User: The target is a bacterial transcriptional regulator of the ArsR family, with this sequence: MMDRSQVEKISKALADETRLMIFEAISGKAEMNCGEIVELRGITPATVSHHLKILQEAGLIECHRSGQFVYSSALRNTIKEYTRALSRMARGGKSSSSRRVSMRGH

The starting antibody Fv is: VH: DVQLVESGGGLVQPGGSRKLSCAASGFTFSSYAMHWVRQAPEMGLEWVAYISRNGLVIYYGDTVKGRFTISRDNPKNTLFLQMTSLRSEDTAMYYCARTSPPGGSILGGMEYWGQGTSVTVSS VL: NIMLTQSPSSLAVSAGERVTMSCKSTQSLLLDFFEDDVLAWYQQKPGQSPKLLIYWASTRASGVPDRFTGSGSGTDFTLTINSVQPEDLAVYYCHQYHDGYTFGGGTKLEIK

The two are predicted to dock like this:
Amino acid sequence: MMDRSQVEKISKALADETRLMIFEAISGKAEMNCGEIVELRGITPATVSHHLKILQEAGLIECHRSGQFVYSSALRNTIKEYTRALSRMARGGKSSSSRRVSMRGH
Amino acid sequence: DVQLVESGGGLVQPGGSRKLSCAASGFTFSSYAMHWVRQAPEMGLEWVAYISRNGLVIYYGDTVKGRFTISRDNPKNTLFLQMTSLRSEDTAMYYCARTSPPGGSILGGMEYWGQGTSVTVSS
Amino acid sequence: NIMLTQSPSSLAVSAGERVTMSCKSTQSLLLDFFEDDVLAWYQQKPGQSPKLLIYWASTRASGVPDRFTGSGSGTDFTLTINSVQPEDLAVYYCHQYHDGYTFGGGTKLEIK
Repeated sequence: MMDRSQVEKISKALADETRLMIFEAISGKAEMNCGEIVELRGITPATVSHHLKILQEAGLIECHRSGQFVYSSALRNTIKEYTRALSRMARGGKSSSSRRVSMRGH
Repeated sequence: DVQLVESGGGLVQPGGSRKLSCAASGFTFSSYAMHWVRQAPEMGLEWVAYISRNGLVIYYGDTVKGRFTISRDNPKNTLFLQMTSLRSEDTAMYYCARTSPPGGSILGGMEYWGQGTSVTVSS
Repeated sequence: NIMLTQSPSSLAVSAGERVTMSCKSTQSLLLDFFEDDVLAWYQQKPGQSPKLLIYWASTRASGVPDRFTGSGSGTDFTLTINSVQPEDLAVYYCHQYHDGYTFGGGTKLEIK
């Protein structure tokens, strides 16, 4: 279960138009060559590295190096748990009124 | 073989304008970011401008910002530097250079350089 | 603005000697996500265009002899020539592409 501290960290990581677009670009592929990000947004290598680090530390992406290239992929369970946590906060921690919810859902 | 050939230099008066060209051959020009770098007589290297492979990302050095315009014509394999409001301090050899590797890497250096074209700003 | 300071400004050595030269940056050149220092070294022989020697602080470019070694990280970088050859007479420049694209002032190497 995602606690409030982790929700805040992810919210801060997504609170930037450029980082949202980077996360969307990475999420649209199985793996993305991180060097391509410089050409998406007109930002410096230092700025790209900064944004990717924030997304990584929030648990939204993971990376691996292959030779001179770095590849990233989205950690989709993180965003799924984040949206669930936000929904709980909006309802005061309760499900929809009077409805029984199965915990075996996929 | 990769080749970069600069042209368009020469003598120009202060306040004047000049457009430099860099003709590229031996590689897929549209796959590479490009730079202009200059060197005043008996001085060090000074970076002038950067342009991404699709032309959408552009940066300038502080000393030329607002006066110089980098552009590229990918179908014609040509890089340009439009210079305006020229000053004596702009007197230099101007090189074009190709960033490597291709394909969006941010980690490469300027692997290939032209021979340069000389611009002299003098009255 | 990232400034690069090279030292010494010039030096003269005999062929076969080991040479070191320094490049210092006003800011770290490490791209923390990528774990690379984005610093390059260029050689410019008299009357010639610059030639890339080293990128990522320590990776030799294709065709560069193994006597050329780049080292250092963060703000302090070194180019070493282990056994200087007569053809190594040149000015050596460091260059950063962390933020902007700046060059150091150069180190002139002369061979006695």

What site does it cover?

Reply: The site spans helical surfaces from Cys34 to Gln56, a connecting loop, and the strands and turn around Arg65 and Gln68. VL CDR1 lies along the helix bearing Ser49, while VH CDR2 meets Glu39 and the loop after it. Numbering is sequential along each chain, rather than by an antibody scheme. None of these antibodies has been made or assayed, so all structures and binding effects are predictions.

User: What does VL L31I do?

Reply: VL Leu31 rests against the target's Pro45, Ala46 and Ser49. With isoleucine, predicted affinity decreases sharply, and no reliable pose emerges. Both residues are hydrophobic and equal in size, so shape probably matters: isoleucine branches closer to the backbone, which may disturb the loop or its fit. The starting design remains the template, the best so far, on which each mutant is built.

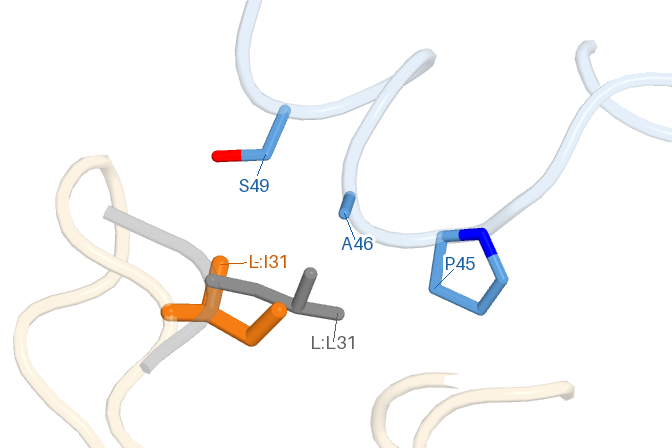
VL L31I beside target Pro45, Ala46 and Ser49, with the old side chain gray, the new one orange and target residues blue. In every panel, a dashed line is a polar contact in that particular model; the text follows the consensus of the predictions, so the two can differ.

User: How about VL L31T with VL D99G and VH N54E?

Reply: Besides Leu31's packing, VL Asp99 grazes target Thr44 and Ala46, and VH Asn54 grazes Glu39. Predicted affinity again decreases steeply, leaving no trustworthy pose, and the template stands. Threonine branches as isoleucine does, making it a suspect, but the other changes may contribute.

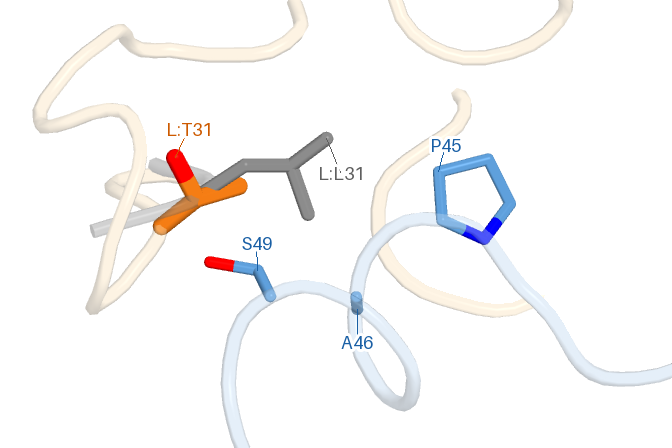
VL L31T near target Pro45, Ala46 and Ser49.

User: And VH G104L?

Reply: This CDR3 glycine only brushes target Gly35, Glu36 and Glu39. Predicted affinity is about the same, so the template keeps glycine. The leucine lies against Gln68 and Phe69 instead. There seems to be room for a side chain, but no net reward for it.

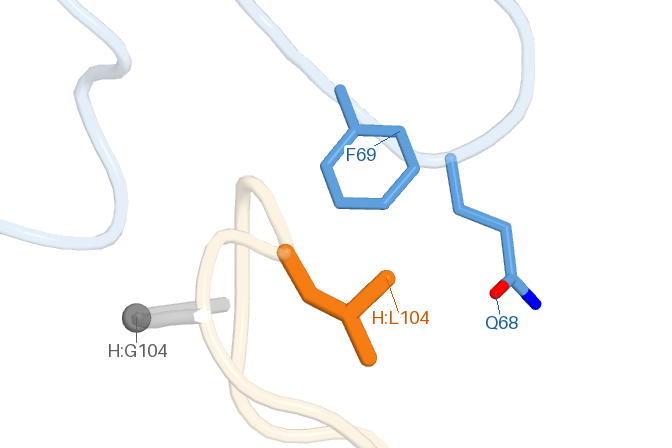
VH G104L with target Gln68 and Phe69, the old binder superimposed on the new pose.

User: What happens with VL D36Q?

Reply: VL Asp36 forms a salt bridge with target Arg65. Predicted affinity increases, and this mutant becomes the template. Gln36 hardly reaches Arg65, so the contacts don't explain the gain. Possibly one less negative charge suits a loop that also holds Asp32 and Glu35.

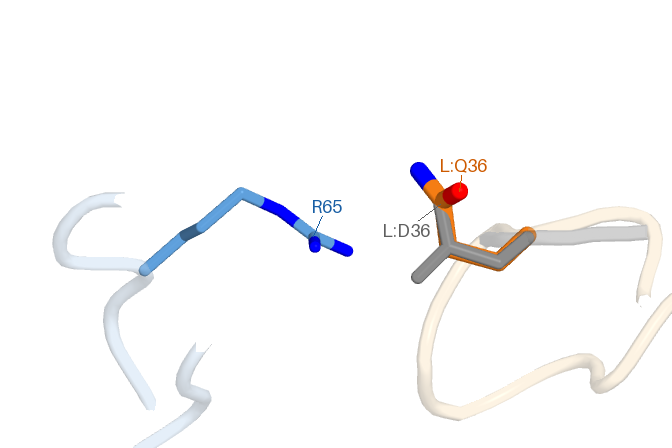
VL D36Q next to target Arg65.

User: What about VH Y59S with VL L31G and F33K?

Reply: VH Tyr59 hydrogen-bonds to the backbone of target Gly42 and Ile43, and VL Leu31 still covers Pro45, Ala46 and Ser49. VL Phe33 nestles among Cys34, Ser49, Leu52, Lys53, Gln56, Ile61, Cys63 and Val70, its backbone bonding to Ser49.

A large decrease in predicted affinity follows, with no dependable pose, so the mutant is dropped. Removing leucine's side chain and putting a charge in a largely nonpolar pocket could both be costly, though no change is isolated.

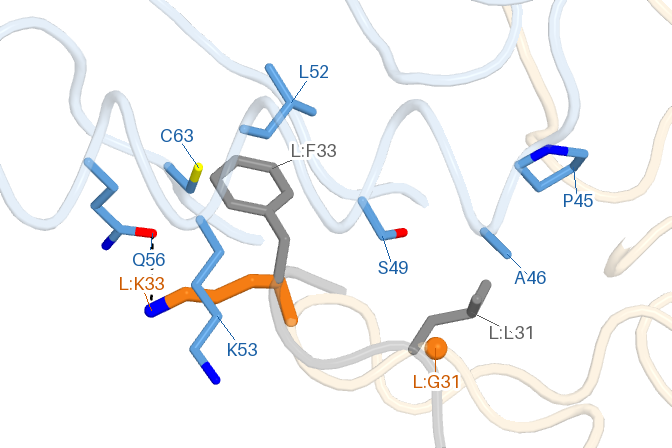
VL F33K and L31G with target residues including Pro45, Ser49, Leu52 and Cys63.

User: How does VH Y50W fare with VL W56F and Y97V?

Reply: VH Tyr50 has no consistent target contact, VL Trp56 leans on Gln68, and VL Tyr97 skims Pro45. Together the changes increase predicted affinity, and all enter the template.

Trp50 now reaches Glu39, Phe56 stays on Gln68, and Val97 still skims Pro45. Elsewhere, VH Leu107 gains Pro45 and VH Tyr59 trades its bond to Gly42 for one to Thr44, while VH Pro101 leaves Gln68 and VL Asp32 leaves Lys53. Tryptophan's larger ring may fill a gap, but the credit belongs to the set.

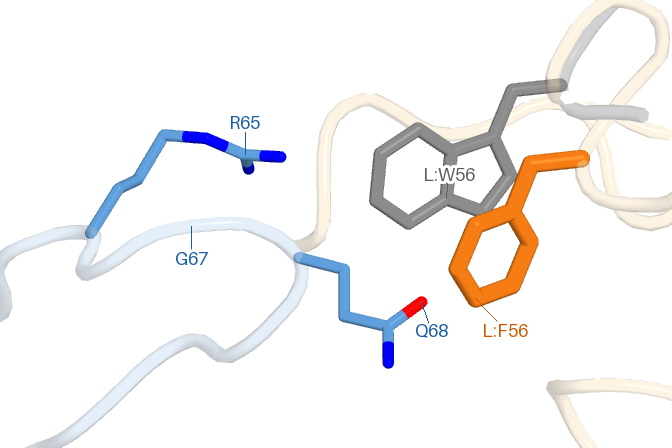
VL W56F near target Arg65, Gly67 and Gln68.

User: What of VH Y59H with VL F33H and H98N?

Reply: VH Tyr59 touches target Gly42 and bonds to the Ile43 and Thr44 backbone. VL Phe33 fills its pocket, and VL His98 sits against Ala46 with a backbone-to-backbone hydrogen bond. Predicted affinity decreases greatly, and the template is unchanged.

His59 keeps only the Gly42 contact, while Asn98 still bonds to Ala46. His33 adds a hydrogen bond to Gln56 but loses Cys34, Ile61, Cys63 and Val70, and VL Phe34 loses its backbone bond to Arg65. A smaller, polar ring plausibly fills the pocket poorly, although the other changes may share the blame.

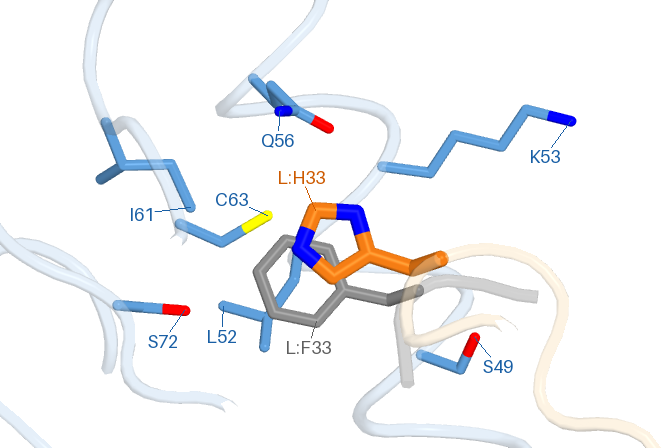
VL F33H among target residues including Leu52, Gln56, Ile61 and Cys63.

User: What if the neighbor changes, with VL F34Y?

Reply: VL Phe34 contacts target Cys34, Val48, Ser49, Leu52 and Val70, and its backbone bonds to Arg65. Predicted affinity holds roughly level, so phenylalanine stays. Tyr34 hydrogen-bonds to the Cys34 backbone and keeps Leu52 and Val70, but gives up Val48, Ser49 and Arg65. VL Phe33 also slips off Cys34 and Val70. The new bond may simply offset the lost contacts.

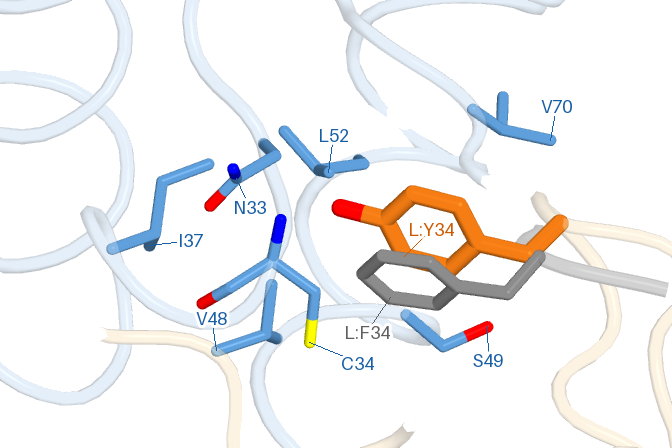
VL F34Y with target residues including Cys34, Val48, Leu52 and Val70.

User: And VH L107F with VL Y55F and D99T?

Reply: VH Leu107 lies on target Pro45, the VL framework residue Tyr55 touches and hydrogen-bonds to Gln68, and VL Asp99 meets Thr44. There is little change in predicted affinity, and none is adopted. Phe107 keeps Pro45 and adds Gly35, Phe55 touches Gln68 without the hydrogen bond, and Thr99 only grazes Thr44 and Ala46. These positions may be tolerant, or gains and losses may cancel.

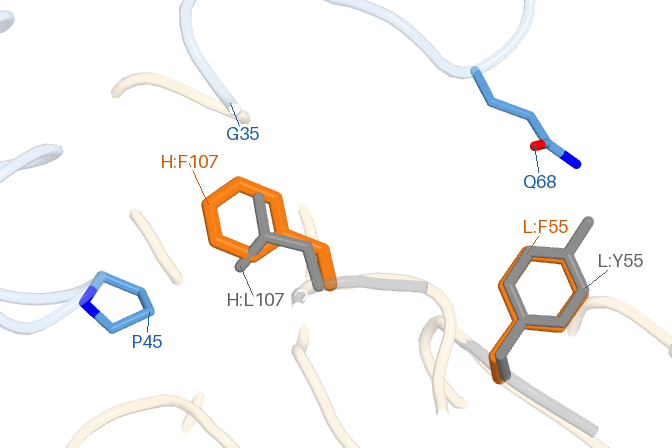
VH L107F and VL Y55F with target Gly35, Pro45 and Gln68.

User: What does VH R53N do?

Reply: In the template, VH Arg53 makes salt bridges with target Glu36 and Glu39 and lies against the latter. Predicted affinity decreases, so arginine is retained. Asn53 scarcely touches Glu39, and VH Ser52 loses that residue too. This acidic patch appears to favor a long, positively charged side chain.

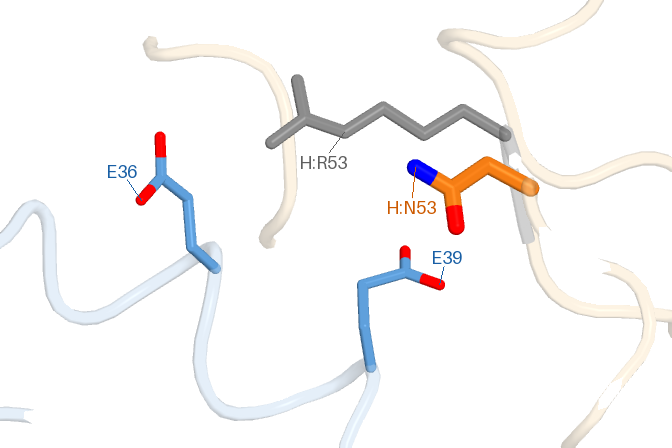
VH R53N facing target Glu36 and Glu39.

User: How about VH V57Y in the same loop?

Reply: VH Val57 currently rests on target Glu39. The mutant's predicted affinity is essentially unchanged, and valine stays. Tyr57 lies along Leu40, Arg41 and Gly42 instead, apparently exchanging one surface contact for a comparable one.

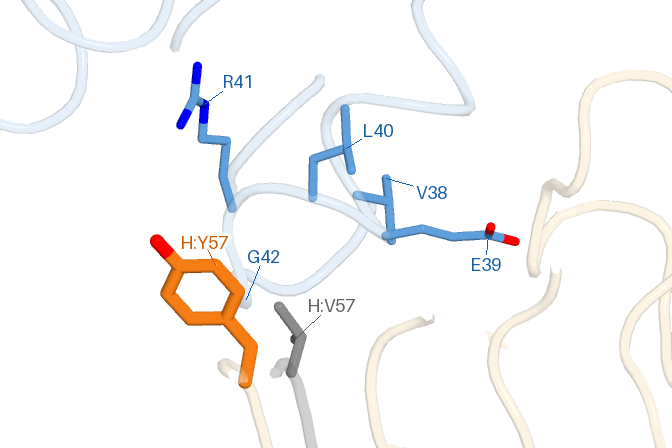
VH V57Y beside the target stretch from Val38 to Gly42.

User: And VL Q36T?

Reply: VL Gln36 lightly brushes target Arg65 and Gln68. Threonine leaves predicted affinity about where it is, so the template keeps glutamine. Thr36 hydrogen-bonds to Arg65, and VH Tyr59 regains its bond to Gly42. Considering aspartate as well, bonding to Arg65 from this position seems to bring no advantage, and either neutral polar residue serves.

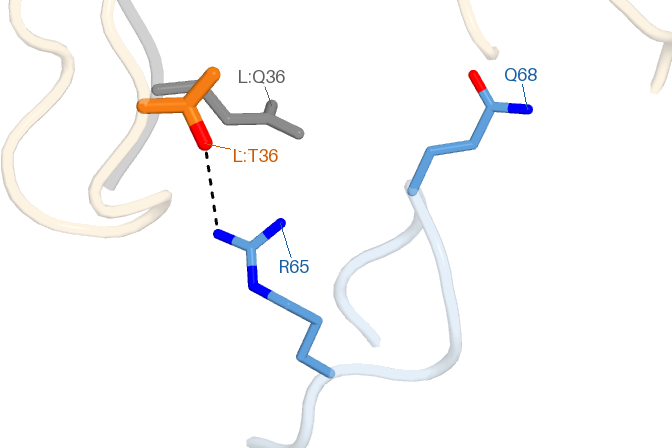
VL Q36T with target Arg65 and Gln68.

User: What about VH S52L with VL Q36I and Y101F?

Reply: VH Ser52 sits against target Glu39, VL Gln36 brushes Arg65 and Gln68, and VL Tyr101 skims Pro45. Here predicted affinity decreases sharply, and the mutant is set aside.

Leu52 still meets Glu39, Ile36 grazes Arg65, Phe101 has no lasting contact, and VH Tyr59 loses its bond to Thr44. These modest shifts don't account for so large a drop. All three changes remove polar groups, which may matter near charged residues or within the antibody.

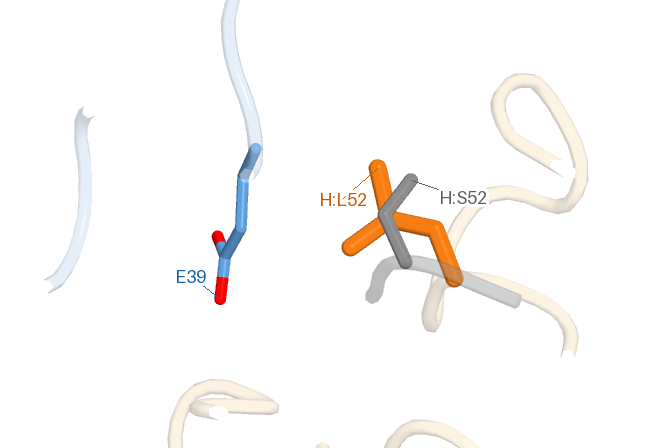
VH S52L against target Glu39.

User: What comes of VH V57P and P101I with VL F33T?

Reply: VH Val57 rests on target Glu39, VH Pro101 just reaches Phe69, and VL Phe33 occupies the pocket around Leu52. The result is a large decrease in predicted affinity, so the template holds.

Pro57 touches Glu39 and Arg41, and Ile101 settles on Phe69. Thr33 bonds to the Ser49 and Lys53 backbone and keeps Leu52 and Cys63, but loses Cys34, Gln56, Ile61 and Val70. An underfilled pocket is a likely cause, though moving prolines could also reshape the VH loops.

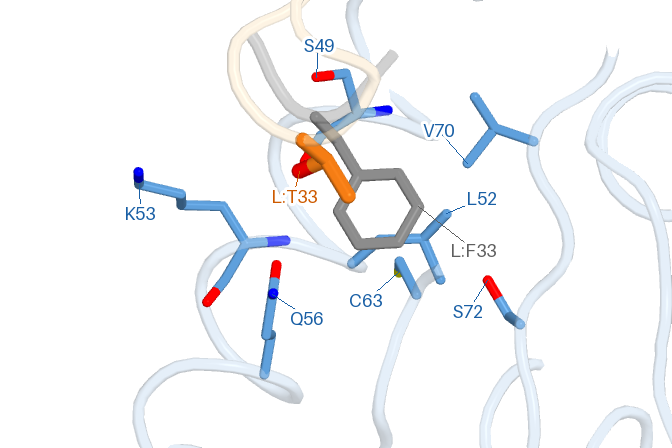
VL F33T among target residues including Ser49, Leu52, Lys53 and Cys63.

User: How do VH Y59T and P101F fare with VL D32E?

Reply: VH Tyr59 touches target Gly42 and bonds to the Ile43 and Thr44 backbone, VH Pro101 grazes Phe69, and the VL Asp32 backbone bonds to Ser49. Predicted affinity increases, making this the new template.

Thr59 has no stable target contact, Phe101 lies against Phe69, and Glu32 preserves the backbone bond. In VH, Trp50 gains Val38, Ser105 gains Gly35 and Ile106 gains Pro45, while VL Leu31 leaves Ala46. The aromatic pairing may help, but isn't isolated. Tyr59's hydrogen bonds appear dispensable, at least in this combination.

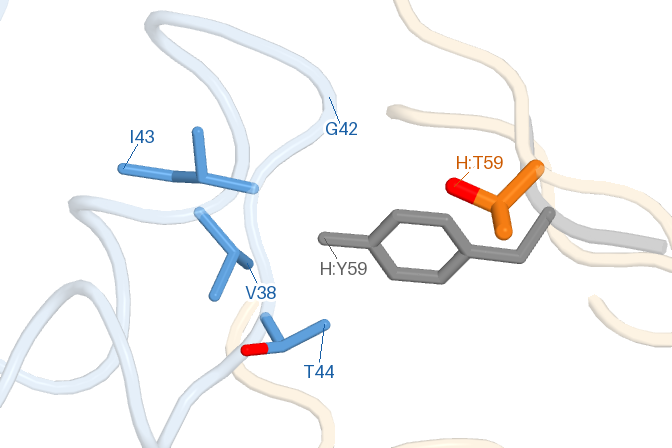
VH Y59T near target Val38, Gly42, Ile43 and Thr44.

User: And VH W50Y and F101P with VL F56W?

Reply: These restore starting residues where VH Trp50 covers target Val38 and Glu39, VH Phe101 meets Phe69, and VL Phe56 meets Gln68. Predicted affinity decreases markedly, so the template stays.

Tyr50 makes no steady contact, while Pro101 and Trp56 both touch Gln68. VH Ser52 also leaves Glu39, and VH Arg53 loses its backbone bond to it. This supports the template's three residues as a group, without showing which matters most.

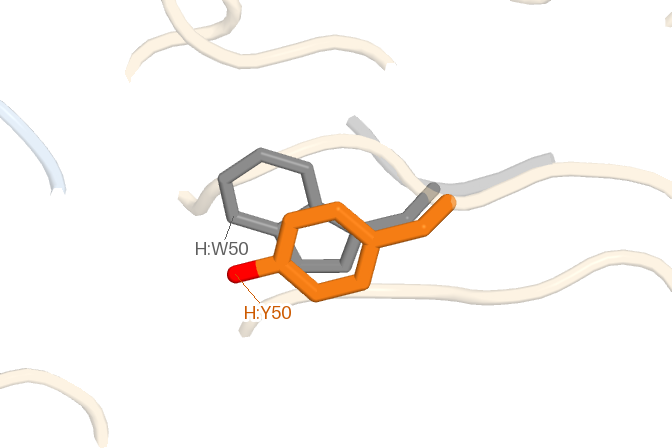
VH W50Y, with the old binder superimposed on the new pose and no target residue near enough to draw.

User: Which design is best overall?

Reply: The current template, carrying VH Y50W, Y59T and P101F, and VL D32E, D36Q, W56F and Y97V. Its predicted affinity is far above the starting design's, and its interface is modelled confidently. Its sequence is: VH: DVQLVESGGGLVQPGGSRKLSCAASGFTFSSYAMHWVRQAPEMGLEWVAWISRNGLVITYGDTVKGRFTISRDNPKNTLFLQMTSLRSEDTAMYYCARTSFPGGSILGGMEYWGQGTSVTVSS VL: NIMLTQSPSSLAVSAGERVTMSCKSTQSLLLEFFEQDVLAWYQQKPGQSPKLLIYFASTRASGVPDRFTGSGSGTDFTLTINSVQPEDLAVYYCHQVHDGYTFGGGTKLEIK

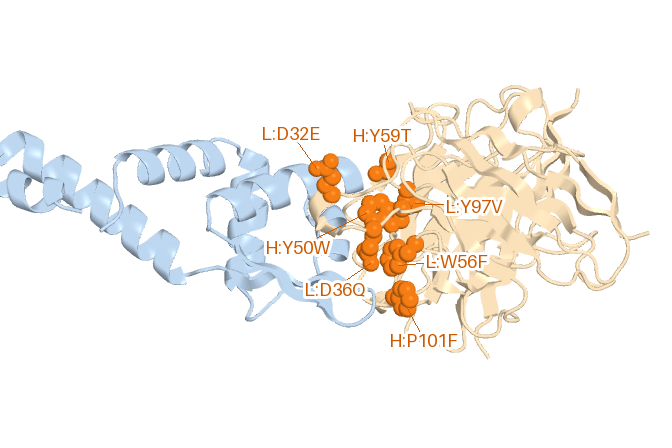
The final complex, with the target pale blue, the binder pale orange and side chains differing from the start as orange spheres.

User: So what does this target want from a binder?

Reply: The predictions favor aromatic rings at VL 33 and 34, filling the nonpolar surface around target Cys34, Leu52 and Val70, with leucine at VL 31 against Pro45. Backbone bonds from that loop to Ser49 and Arg65, and from VL His98 to Ala46, accompany this packing.

They also favor arginine at VH 53 facing the acidic Glu39 patch, and a neutral polar residue at VL 36, even though VL Glu35 pairs with Arg65 in the final model. VH Trp50 over Val38 and Glu39, VH Phe101 on Phe69 and VL Phe56 on Gln68 are favored as a set.

The clearest things to avoid are isoleucine at VL 31 and losing the arginine at VH 53. Smaller or polar residues at VL 31 and 33 also look risky, as does making VH 52, VL 36 and VL 101 nonpolar together, though that evidence comes from combined changes. Extra bulk at VH 57 or 104, or an added hydrogen bond at VL 34, brings no predicted gain.